An arginine sits on a strand of copper resistance protein C, a protein from a Gammaproteobacteria bacterium, offering both a charged tip for hydrogen bonds and a long stem to pack against. Nearby lie isoleucines, a valine and a pair of aspartates. This mixed surface is the site for our binder, a nanobody.

The target sequence: MNLTKMIKACSCMLIFSSVMLVQAHTALKESTPGDGITIKVAPSHIDLVFNGPVRLIKLDLKAPDHEMPTSFQVQIDPTSNYRVETPNMHPGKFTVEWAAIGADGHTVTNAFSFTVDPNVTGD

The starting nanobody: QVQLVESGGGLVQPRGSLRLSCAASGFTSSIIFMSWYRQAPGKEREMVSTILVSGGATNYSDSVKGRFTISRDNAKNTVYLHMNSLKPEDTAVYYCNAFDLSSNPWGQGTQVTVSS

Predicted complex (target, then binder):
């Protein structure tokens, strides 16, 4: 058996094994702003993208010394994408605390943070 | 603390009907919505229906739309699931769940069995 046939056989086995992976629980796939990111300009909204449909039941935006208002309202229809409008944010570190209910009724809570710094040097 | 007690399950023939009840007790004034979930043997628990306490908006899974109706009795803190046109695939333990910002209590469940 030549080297080319052996390589093709190995590739098929790798592809097959990746299909067997099982997705476990509700997770935040990404946020905008991203966790730990420093940005120049205060955002006008926060975006959350989940790995599947969830019911977002909490979104709190916290400045260092107080909680800030947002457009968030609880909705009972599940979706994987949420956009929440934010107020004007002065420079500083902000924390977003969120909670979501997954398809099986399990509640997941987590948080992320970002910093608004007009003096950050971009690339 | 919120406590939930389900009742109304049983054995029923196909195309039959049942009404499930979920009575909430304790500190119920902070409940935002209440839901029915179900879990069949060997399957993951799934949402069946939800009702928002304020305003009464409802949601249904696709598998039960048009057959099941969720309702709430404001005076009794009780949520009902009216199940019509029952099928063998509706056989499951049905759980009541409440969402309160500080907690997410579950009932112990009530068995629904639709004969095949």
């Amino acid at each position: 058996m030549n080297l080319t046939k052996m390589i093709k056989a190995c590739s098929c086995m790798l592809i097959f094994s990746s299909v067997m992976l099982v997705q476990a629980h509700t997770a935040l796939k990404e946020s905008t702003p991203g966790d730990g990111i420093t940005i120049k300009v205060a955002p006008s909204h926060i975006d959350l993208v989940f790995n599947g449909p969830v019911r977002l039941i909490k979104l709190d935006l916290k400045a260092p010394d107080h909680e800030m208002p947002t457009s968030f309202q609880v909705q009972i229809d599940p979706t994987s994408n949420y956009r929440v409008e934010t107020p004007n944010m002065h420079p500083g570190k902000f924390t977003v605390e969120w909670a979501a209910i997954g398809a099986d009724g399990h509640t997941v809570t987590n948080a992320f943070s970002f910093t608004v710094d007009p003096n950050v040097t971009g690339d | 603390q919120v406590q939930l007690v389900e009742s109304g399950g049983g054995l029923v023939q196909p195309r039959g009907s049942l009404r499930l009840s979920c009575a909430a007790s304790g500190f119920t004034s902070s409940i935002i919505f209440m839901s029915w979930y179900r879990q069949a043997p060997g399957k993951e628990r799934e949402m069946v229906s939800t009702i928002l306490v304020s305003g009464g908006a409802t949601n249904y899974s696709d598998s039960v739309k048009g057959r099941f109706t969720i309702s709430r009795d404001n005076a009794k803190n009780t949520v009902y699931l009216h199940m019509n046109s029952l099928k063998p695939e509706d056989t499951a333990v049905y759980y009541c769940n409440a969402f309160d910002l500080s907690s997410n209590p579950w009932g112990q469940g009530t068995q629904v069995t639709v004969s095949s």

All structures and binding outcomes here come from computation, not measurement. Numbering runs sequentially along each chain, without an antibody scheme. Each step mutates the best nanobody so far, called the reference, and is compared with it.

## Step 1: Positions 33 and 104

We begin with p.Phe33Leu and p.Asn104Arg. The binder's Phe33, in CDR1, rests against the target's Ile57, Val74, Ile76 and Ile101. Its Asn104, in CDR3, hydrogen-bonds to the target's Thr107 and Gly105 backbone.

For this variant, we'd expect binding to be much weaker than the reference's. No reliable pose emerges. Leucine may cover too little hydrophobic surface, or arginine may be too long for asparagine's bonds.

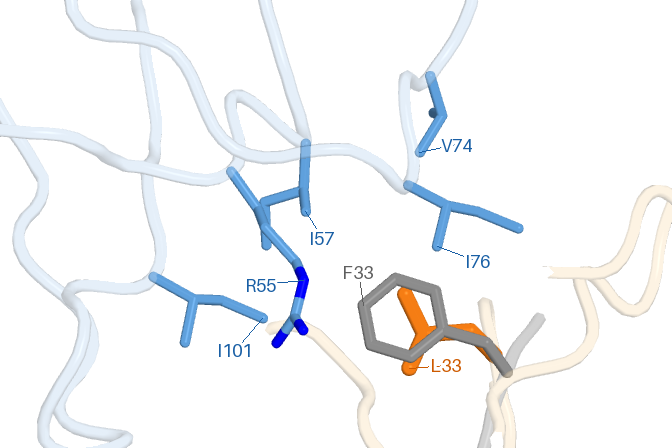
The p.Phe33Leu mutation beside the target's Ile57, Val74, Ile76 and Ile101, with the old side chain gray, the new one orange and target residues blue. Dashes in these pictures mark polar contacts in a single prediction; some don't hold up in repeat predictions, and the text doesn't count them.

## Step 2: Two polar residues in CDR2

Next come p.Thr50Asn and p.Asn59Val. Both original residues lean on the target's Ile76, while Thr50 hydrogen-bonds to the target's Arg55 and Asn59 to its Asp77.

If these mutations are made, the binder is predicted to bind far worse, and it cannot be placed with confidence. Valine's side chain cannot hydrogen-bond and asparagine lacks threonine's methyl group, so either could be responsible.

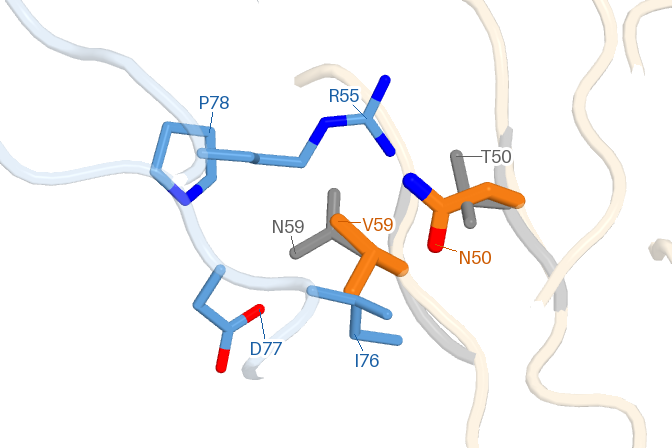
The p.Thr50Asn and p.Asn59Val variant laid onto the reference pose, near the target's Arg55, Ile76 and Asp77.

## Step 3: Positions 99 and 101

In CDR3, p.Phe99Met is paired with p.Leu101His. The binder's Phe99 sits against the target's Ile57 and Ile101, and its Leu101 only grazes that same Ile57.

With both in place, the binder underperforms the reference in the prediction. Met99 keeps only the Ile57 contact, and His101 finds no stable partner. Some contacts form elsewhere, but the binder's Phe33 leaves the target's Ile76 and its Asn104 loses the bond to Gly105. That suggests a shifted pose, which neither mutation can be blamed for alone.

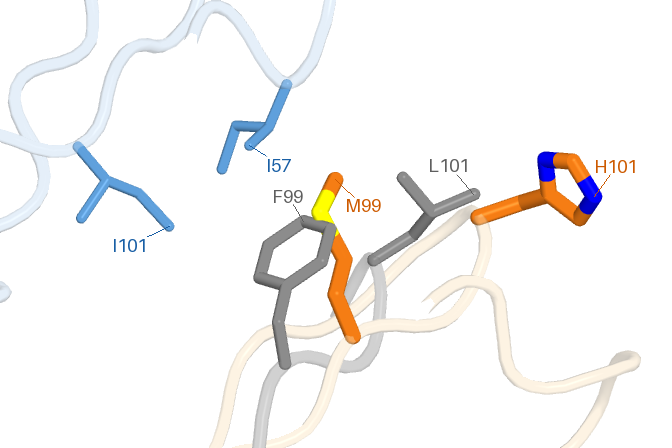
The p.Phe99Met and p.Leu101His mutations with the target's Ile57 and Ile101.

## Step 4: Alanine at 99

On its own, p.Phe99Ala reduces the ring lying against the target's Ile57 and Ile101 to a methyl group.

From what the model says, this likely enhances binding, and the variant becomes the reference. Ala99 still reaches the target's Ile101. The binder's Ile32 now meets the target's Ile57 and Val74, and its Ala57 replaces Leu52 against the target's Ile76. Removing the ring plausibly lets the neighboring loops settle onto the hydrophobic patch.

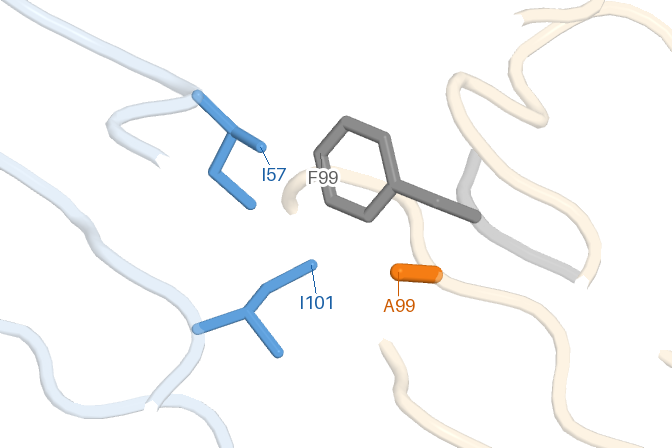
The p.Phe99Ala mutation with the target's Ile57 and Ile101.

## Step 5: Tyrosine at 59

With p.Asn59Tyr, a ring replaces the CDR2 amide that touches the target's Ile76 and hydrogen-bonds to its Asp77.

The predicted direction for binding is sharply downward. Tyr59 lies against the target's Ile76, Asp77 and Pro78, but the hydrogen bond is gone. The binder's Ile32, Ala99 and Leu101 also lose contacts with the target's Ile57 or Ile101, as though the ring levers the binder away.

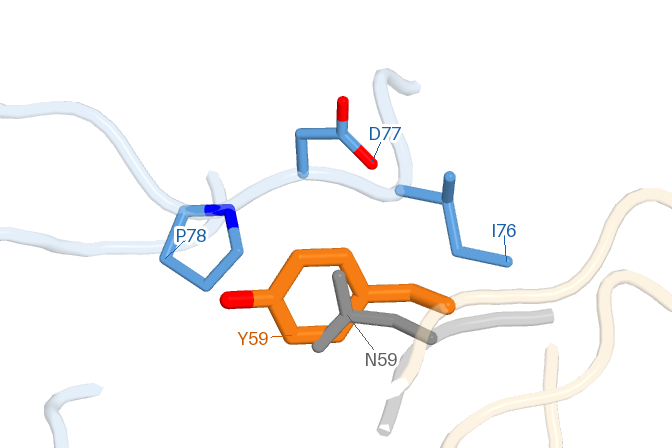
The p.Asn59Tyr mutation with the target's Ile76, Asp77 and Pro78.

## Step 6: Glutamate at 33

The mutation p.Phe33Glu puts a charge in CDR1, where the ring now touches the target's Arg55 as well as Ile57, Val74, Ile76 and Ile101.

Next to the reference, this variant is predicted to bind far worse. Glu33 forms a salt bridge with Arg55 but gives up the isoleucines and valine. One ion pair apparently cannot repay that much lost hydrophobic packing.

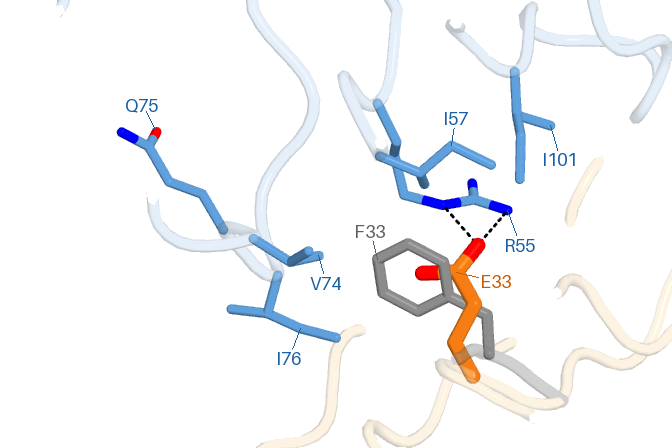
The p.Phe33Glu mutation among the target's Arg55, Ile57, Val74, Ile76 and Ile101.

## Step 7: Two leucines

Here p.Leu52His accompanies p.Leu101Phe. In the reference, CDR2's Leu52 contacts the target's Val74, and CDR3's Leu101 rests on the target's Ile57 and Lys58.

We'd expect this pair to make binding much weaker. Phe101 keeps the same partners, His52 only skims Val74 and Ile76, and the binder's Asn59 slips off Ile76. A polar histidine may suit this greasy spot poorly, though the ring at 101 could be equally responsible.

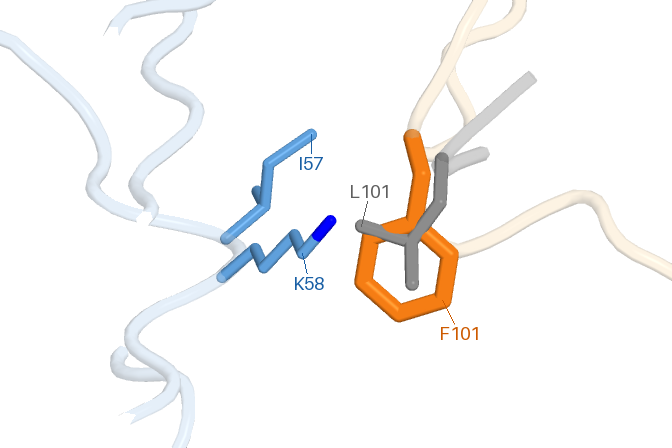
The p.Leu101Phe mutation with the target's Ile57 and Lys58.

## Step 8: Positions 58 and 100

The mutations p.Thr58Ile and p.Asp100Ser alter the margins. The binder's Thr58, in CDR2, just brushes the target's Ile76, and its Asp100, in CDR3, brushes the target's Ile57.

If both are made, the binder is predicted to bind better, so both join the reference. The new side chains remain peripheral, while the binder's Ala99 and Asn104 lose packing against the target's Ile101 and Thr107, respectively. The contacts don't explain the gain, or which mutation supplies it.

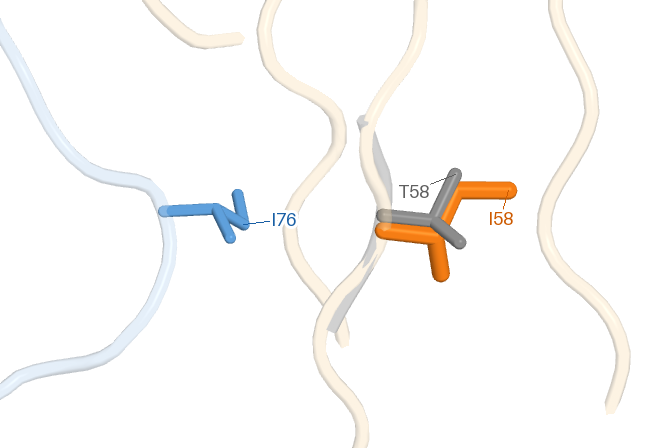
The p.Thr58Ile mutation near the target's Ile76.

## Step 9: Tyrosine at 101

Now p.Leu101Tyr alone replaces the CDR3 leucine lying against the target's Ile57 and Lys58.

With tyrosine in place, the modelled binder falls far short of the reference. Tyr101 keeps both partners, and the packing lost in step 8 returns, so the contacts offer no explanation. Perhaps a flat, rigid ring fits here less well than a branched chain.

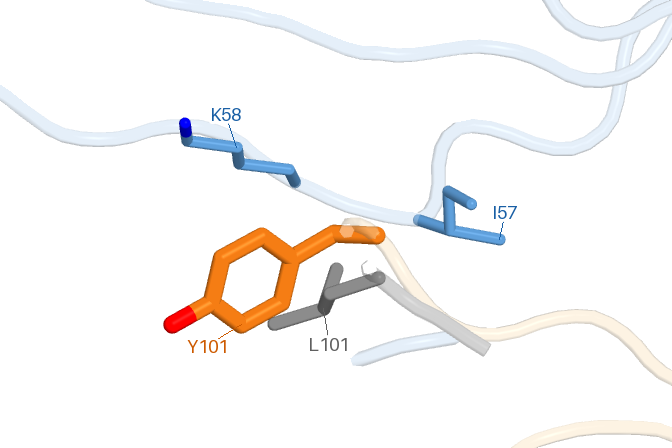
The p.Leu101Tyr mutation with the target's Ile57 and Lys58.

## Step 10: Positions 35 and 99

Two small residues grow with p.Ser35Arg and p.Ala99Leu. CDR1's Ser35 makes only glancing contact with the target's Arg55, as CDR3's Ala99 does with the target's Ile101.

From what the model says, the pair likely diminishes binding severely, leaving no trustworthy pose. Arg35 would bring positive charge close to the target's arginine, and Leu99 would refill space opened in step 4. Either might disrupt the fit.

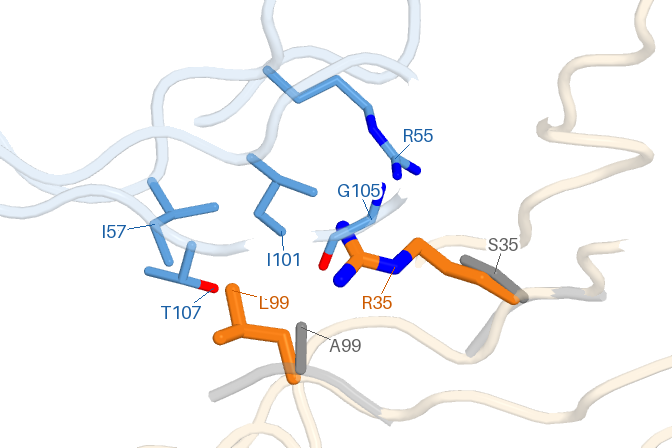
The p.Ser35Arg and p.Ala99Leu variant laid onto the reference pose, near the target's Arg55, Ile57 and Ile101.

## Step 11: Serine at 50

The mutation p.Thr50Ser removes a methyl group from CDR2. The threonine hydrogen-bonds to the target's Arg55 and nestles against both that residue and Ile76.

For binding, the computed direction is downward. Ser50 retains the hydrogen bond and the Ile76 contact but no longer packs against Arg55. The methyl group seems to matter, perhaps by filling space beside the arginine.

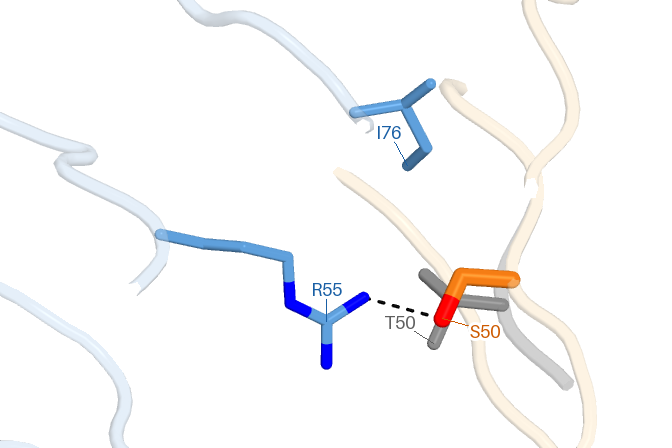
The p.Thr50Ser mutation with the target's Arg55 and Ile76.

## Step 12: Phenylalanine at 32

With p.Ile32Phe, an aromatic ring replaces the CDR1 isoleucine that touches the target's Val74.

Compared with the reference, this variant is expected to bind much worse. There is no dependable pose to inspect. Since both residues are hydrophobic, the ring's size or shape is the likelier problem.

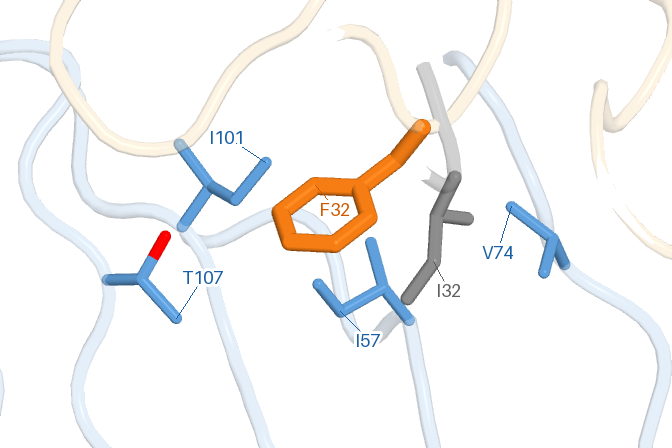
The p.Ile32Phe mutation with the target's Ile57, Val74 and Ile101.

## Step 13: Positions 30 and 51

This step combines p.Ser30Asn in CDR1 with p.Ile51Leu in CDR2. Ser30 has no lasting contact with the target, and Ile51 only grazes the target's Ile76.

For this variant, we'd expect stronger binding than the reference's, and it takes over that role. Both new residues stay just as peripheral, but the target's Arg55 now hydrogen-bonds to the binder's Asn59 instead of framework Tyr37. Any benefit is probably indirect, perhaps through loop shape, and belongs to the pair.

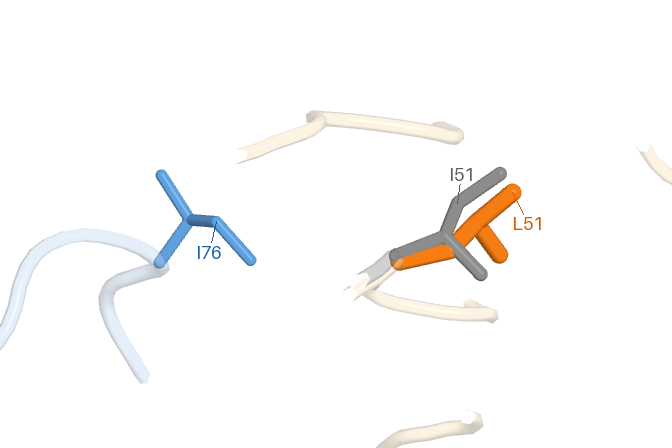
The p.Ile51Leu mutation near the target's Ile76.

## Step 14: Rings at 52 and 101

Here p.Leu52Phe comes with p.Leu101Tyr. The binder's Leu52 now only skims the target's Val74 and Ile76, while its Leu101 rests on the target's Ile57 and Lys58.

If both are made, the binder is predicted to bind far worse. Phe52 settles against Val74, Tyr101 misses Lys58, and the target's Arg55 trades its bond to the binder's Asn59 for one to Thr50. Given step 9, the tyrosine could account for the drop by itself.

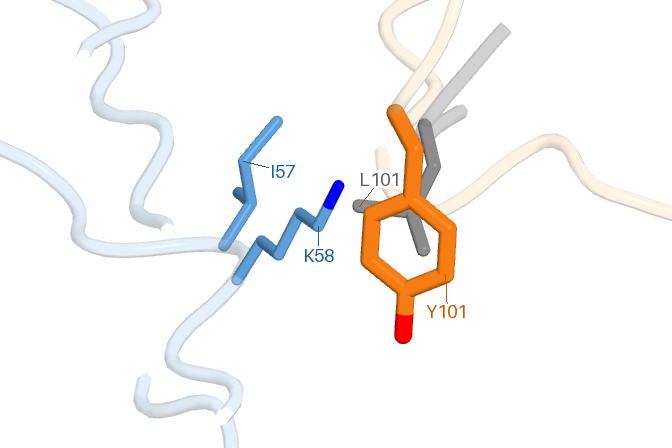
The p.Leu101Tyr mutation beside the target's Ile57 and Lys58.

## Step 15: Positions 33 and 52

The mutation p.Phe33Tyr adds a hydroxyl to the ring sitting among the target's Arg55, Ile57, Val74, Ile76 and Ile101. Alongside it, p.Leu52Ala shortens a residue that lightly touches the target's Val74 and Ile76.

With these in place, the binder is predicted to trail the reference by a wide margin. Tyr33 keeps the ring's contacts and adds a hydrogen bond to the target's Gln75 backbone, while Ala52 only brushes Ile76. Burying the hydroxyl may cost more than its bond returns, or the leucine may matter more than its contacts suggest.

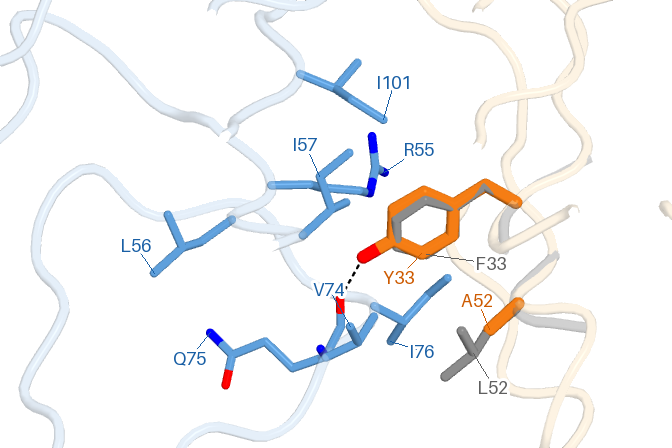
The p.Phe33Tyr and p.Leu52Ala mutations with the target's Val74, Gln75, Ile76 and neighbors.

## Step 16: Positions 57 and 104

Next are p.Ala57Ile and p.Asn104Tyr. The binder's Ala57, in CDR2, contacts the target's Ile76, and its Asn104 hydrogen-bonds to the target's Thr107 and Gly105 backbone.

The model says this pair likely diminishes binding. The new isoleucine keeps the Ile76 contact, but Tyr104 merely leans on Thr107. The binder's Leu101 also leaves the target's Ile57, and Arg55 switches back from the binder's Asn59 to Tyr37. Losing the hydrogen bonds at 104 is a plausible cause, though it isn't isolated.

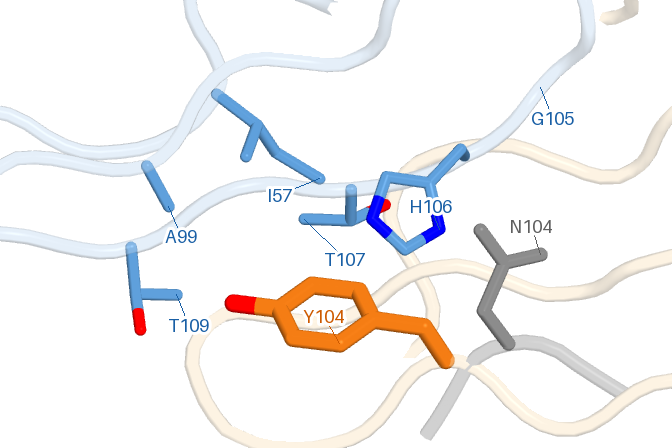
The p.Asn104Tyr mutation with the target's Gly105, His106 and Thr107.

## Step 17: Positions 50 and 101

This step joins p.Thr50Asp with p.Leu101Tyr. The binder's Thr50 lies against the target's Arg55 and Ile76, and its Leu101 against the target's Ile57 and Lys58.

The predicted direction for binding is downward. Asp50 forms a salt bridge with Arg55 but leaves Ile76, and Tyr101 keeps the leucine's partners. The binder's Asn59 loses its bonds to Arg55 and Asp77, while Tyr37 regains Arg55. The drop is milder than in step 9, so aspartate may partly offset the tyrosine, but the references differ.

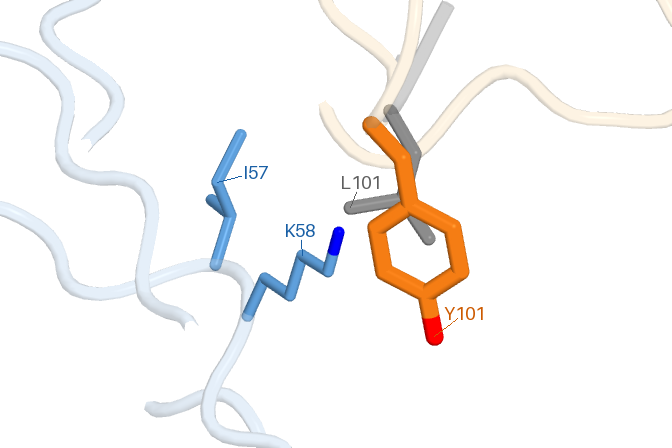
The p.Leu101Tyr mutation next to the target's Ile57 and Lys58.

## What this target wants

The best design comes from step 13 and carries p.Ser30Asn, p.Ile51Leu, p.Thr58Ile, p.Phe99Ala and p.Asp100Ser. It is predicted to bind far better than the start, with a confidently modelled interface.

Its sequence: QVQLVESGGGLVQPRGSLRLSCAASGFTSNIIFMSWYRQAPGKEREMVSTLLVSGGAINYSDSVKGRFTISRDNAKNTVYLHMNSLKPEDTAVYYCNAASLSSNPWGQGTQVTVSS

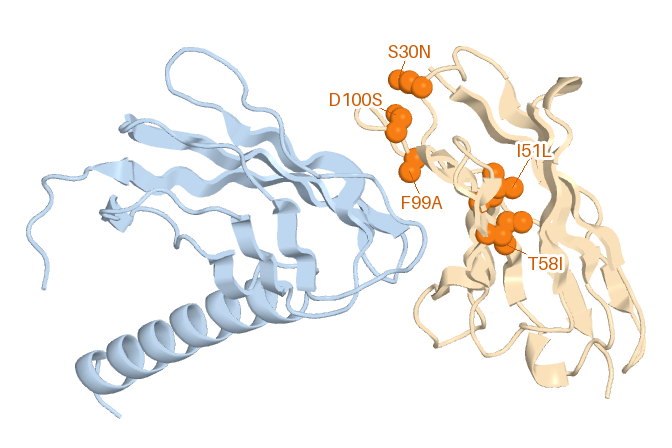
The final complex, with the target pale blue, the binder pale orange and side chains that differ from the start as orange spheres.

The predictions favor a close hydrophobic fit over the target's Ile57, Val74, Ile76 and Ile101. On the binder, that means phenylalanine at 33, branched aliphatic residues at 32 and 101, and a small alanine at 99. No variant replacing the binder's Leu52 comes out ahead, although that position never changes alone.

Around this core, the predictions favor compact, neutral polar residues. The binder's Thr50 packs against the target's Arg55 and Ile76, its Asn59 bonds to Arg55 and Asp77, and its Asn104 bonds to Gly105 and Thr107. The binder's framework residues Tyr37, Arg45 and Trp106 hold the target's stretch from Asp104 to His106.

The predictions argue against aromatic rings at binder positions 32, 59 and 101, against trimming Thr50 to serine, and against trading Phe33's packing for a salt bridge. They favor keeping the main contacts intact, leaving room at 99, and exploring the margins of the interface.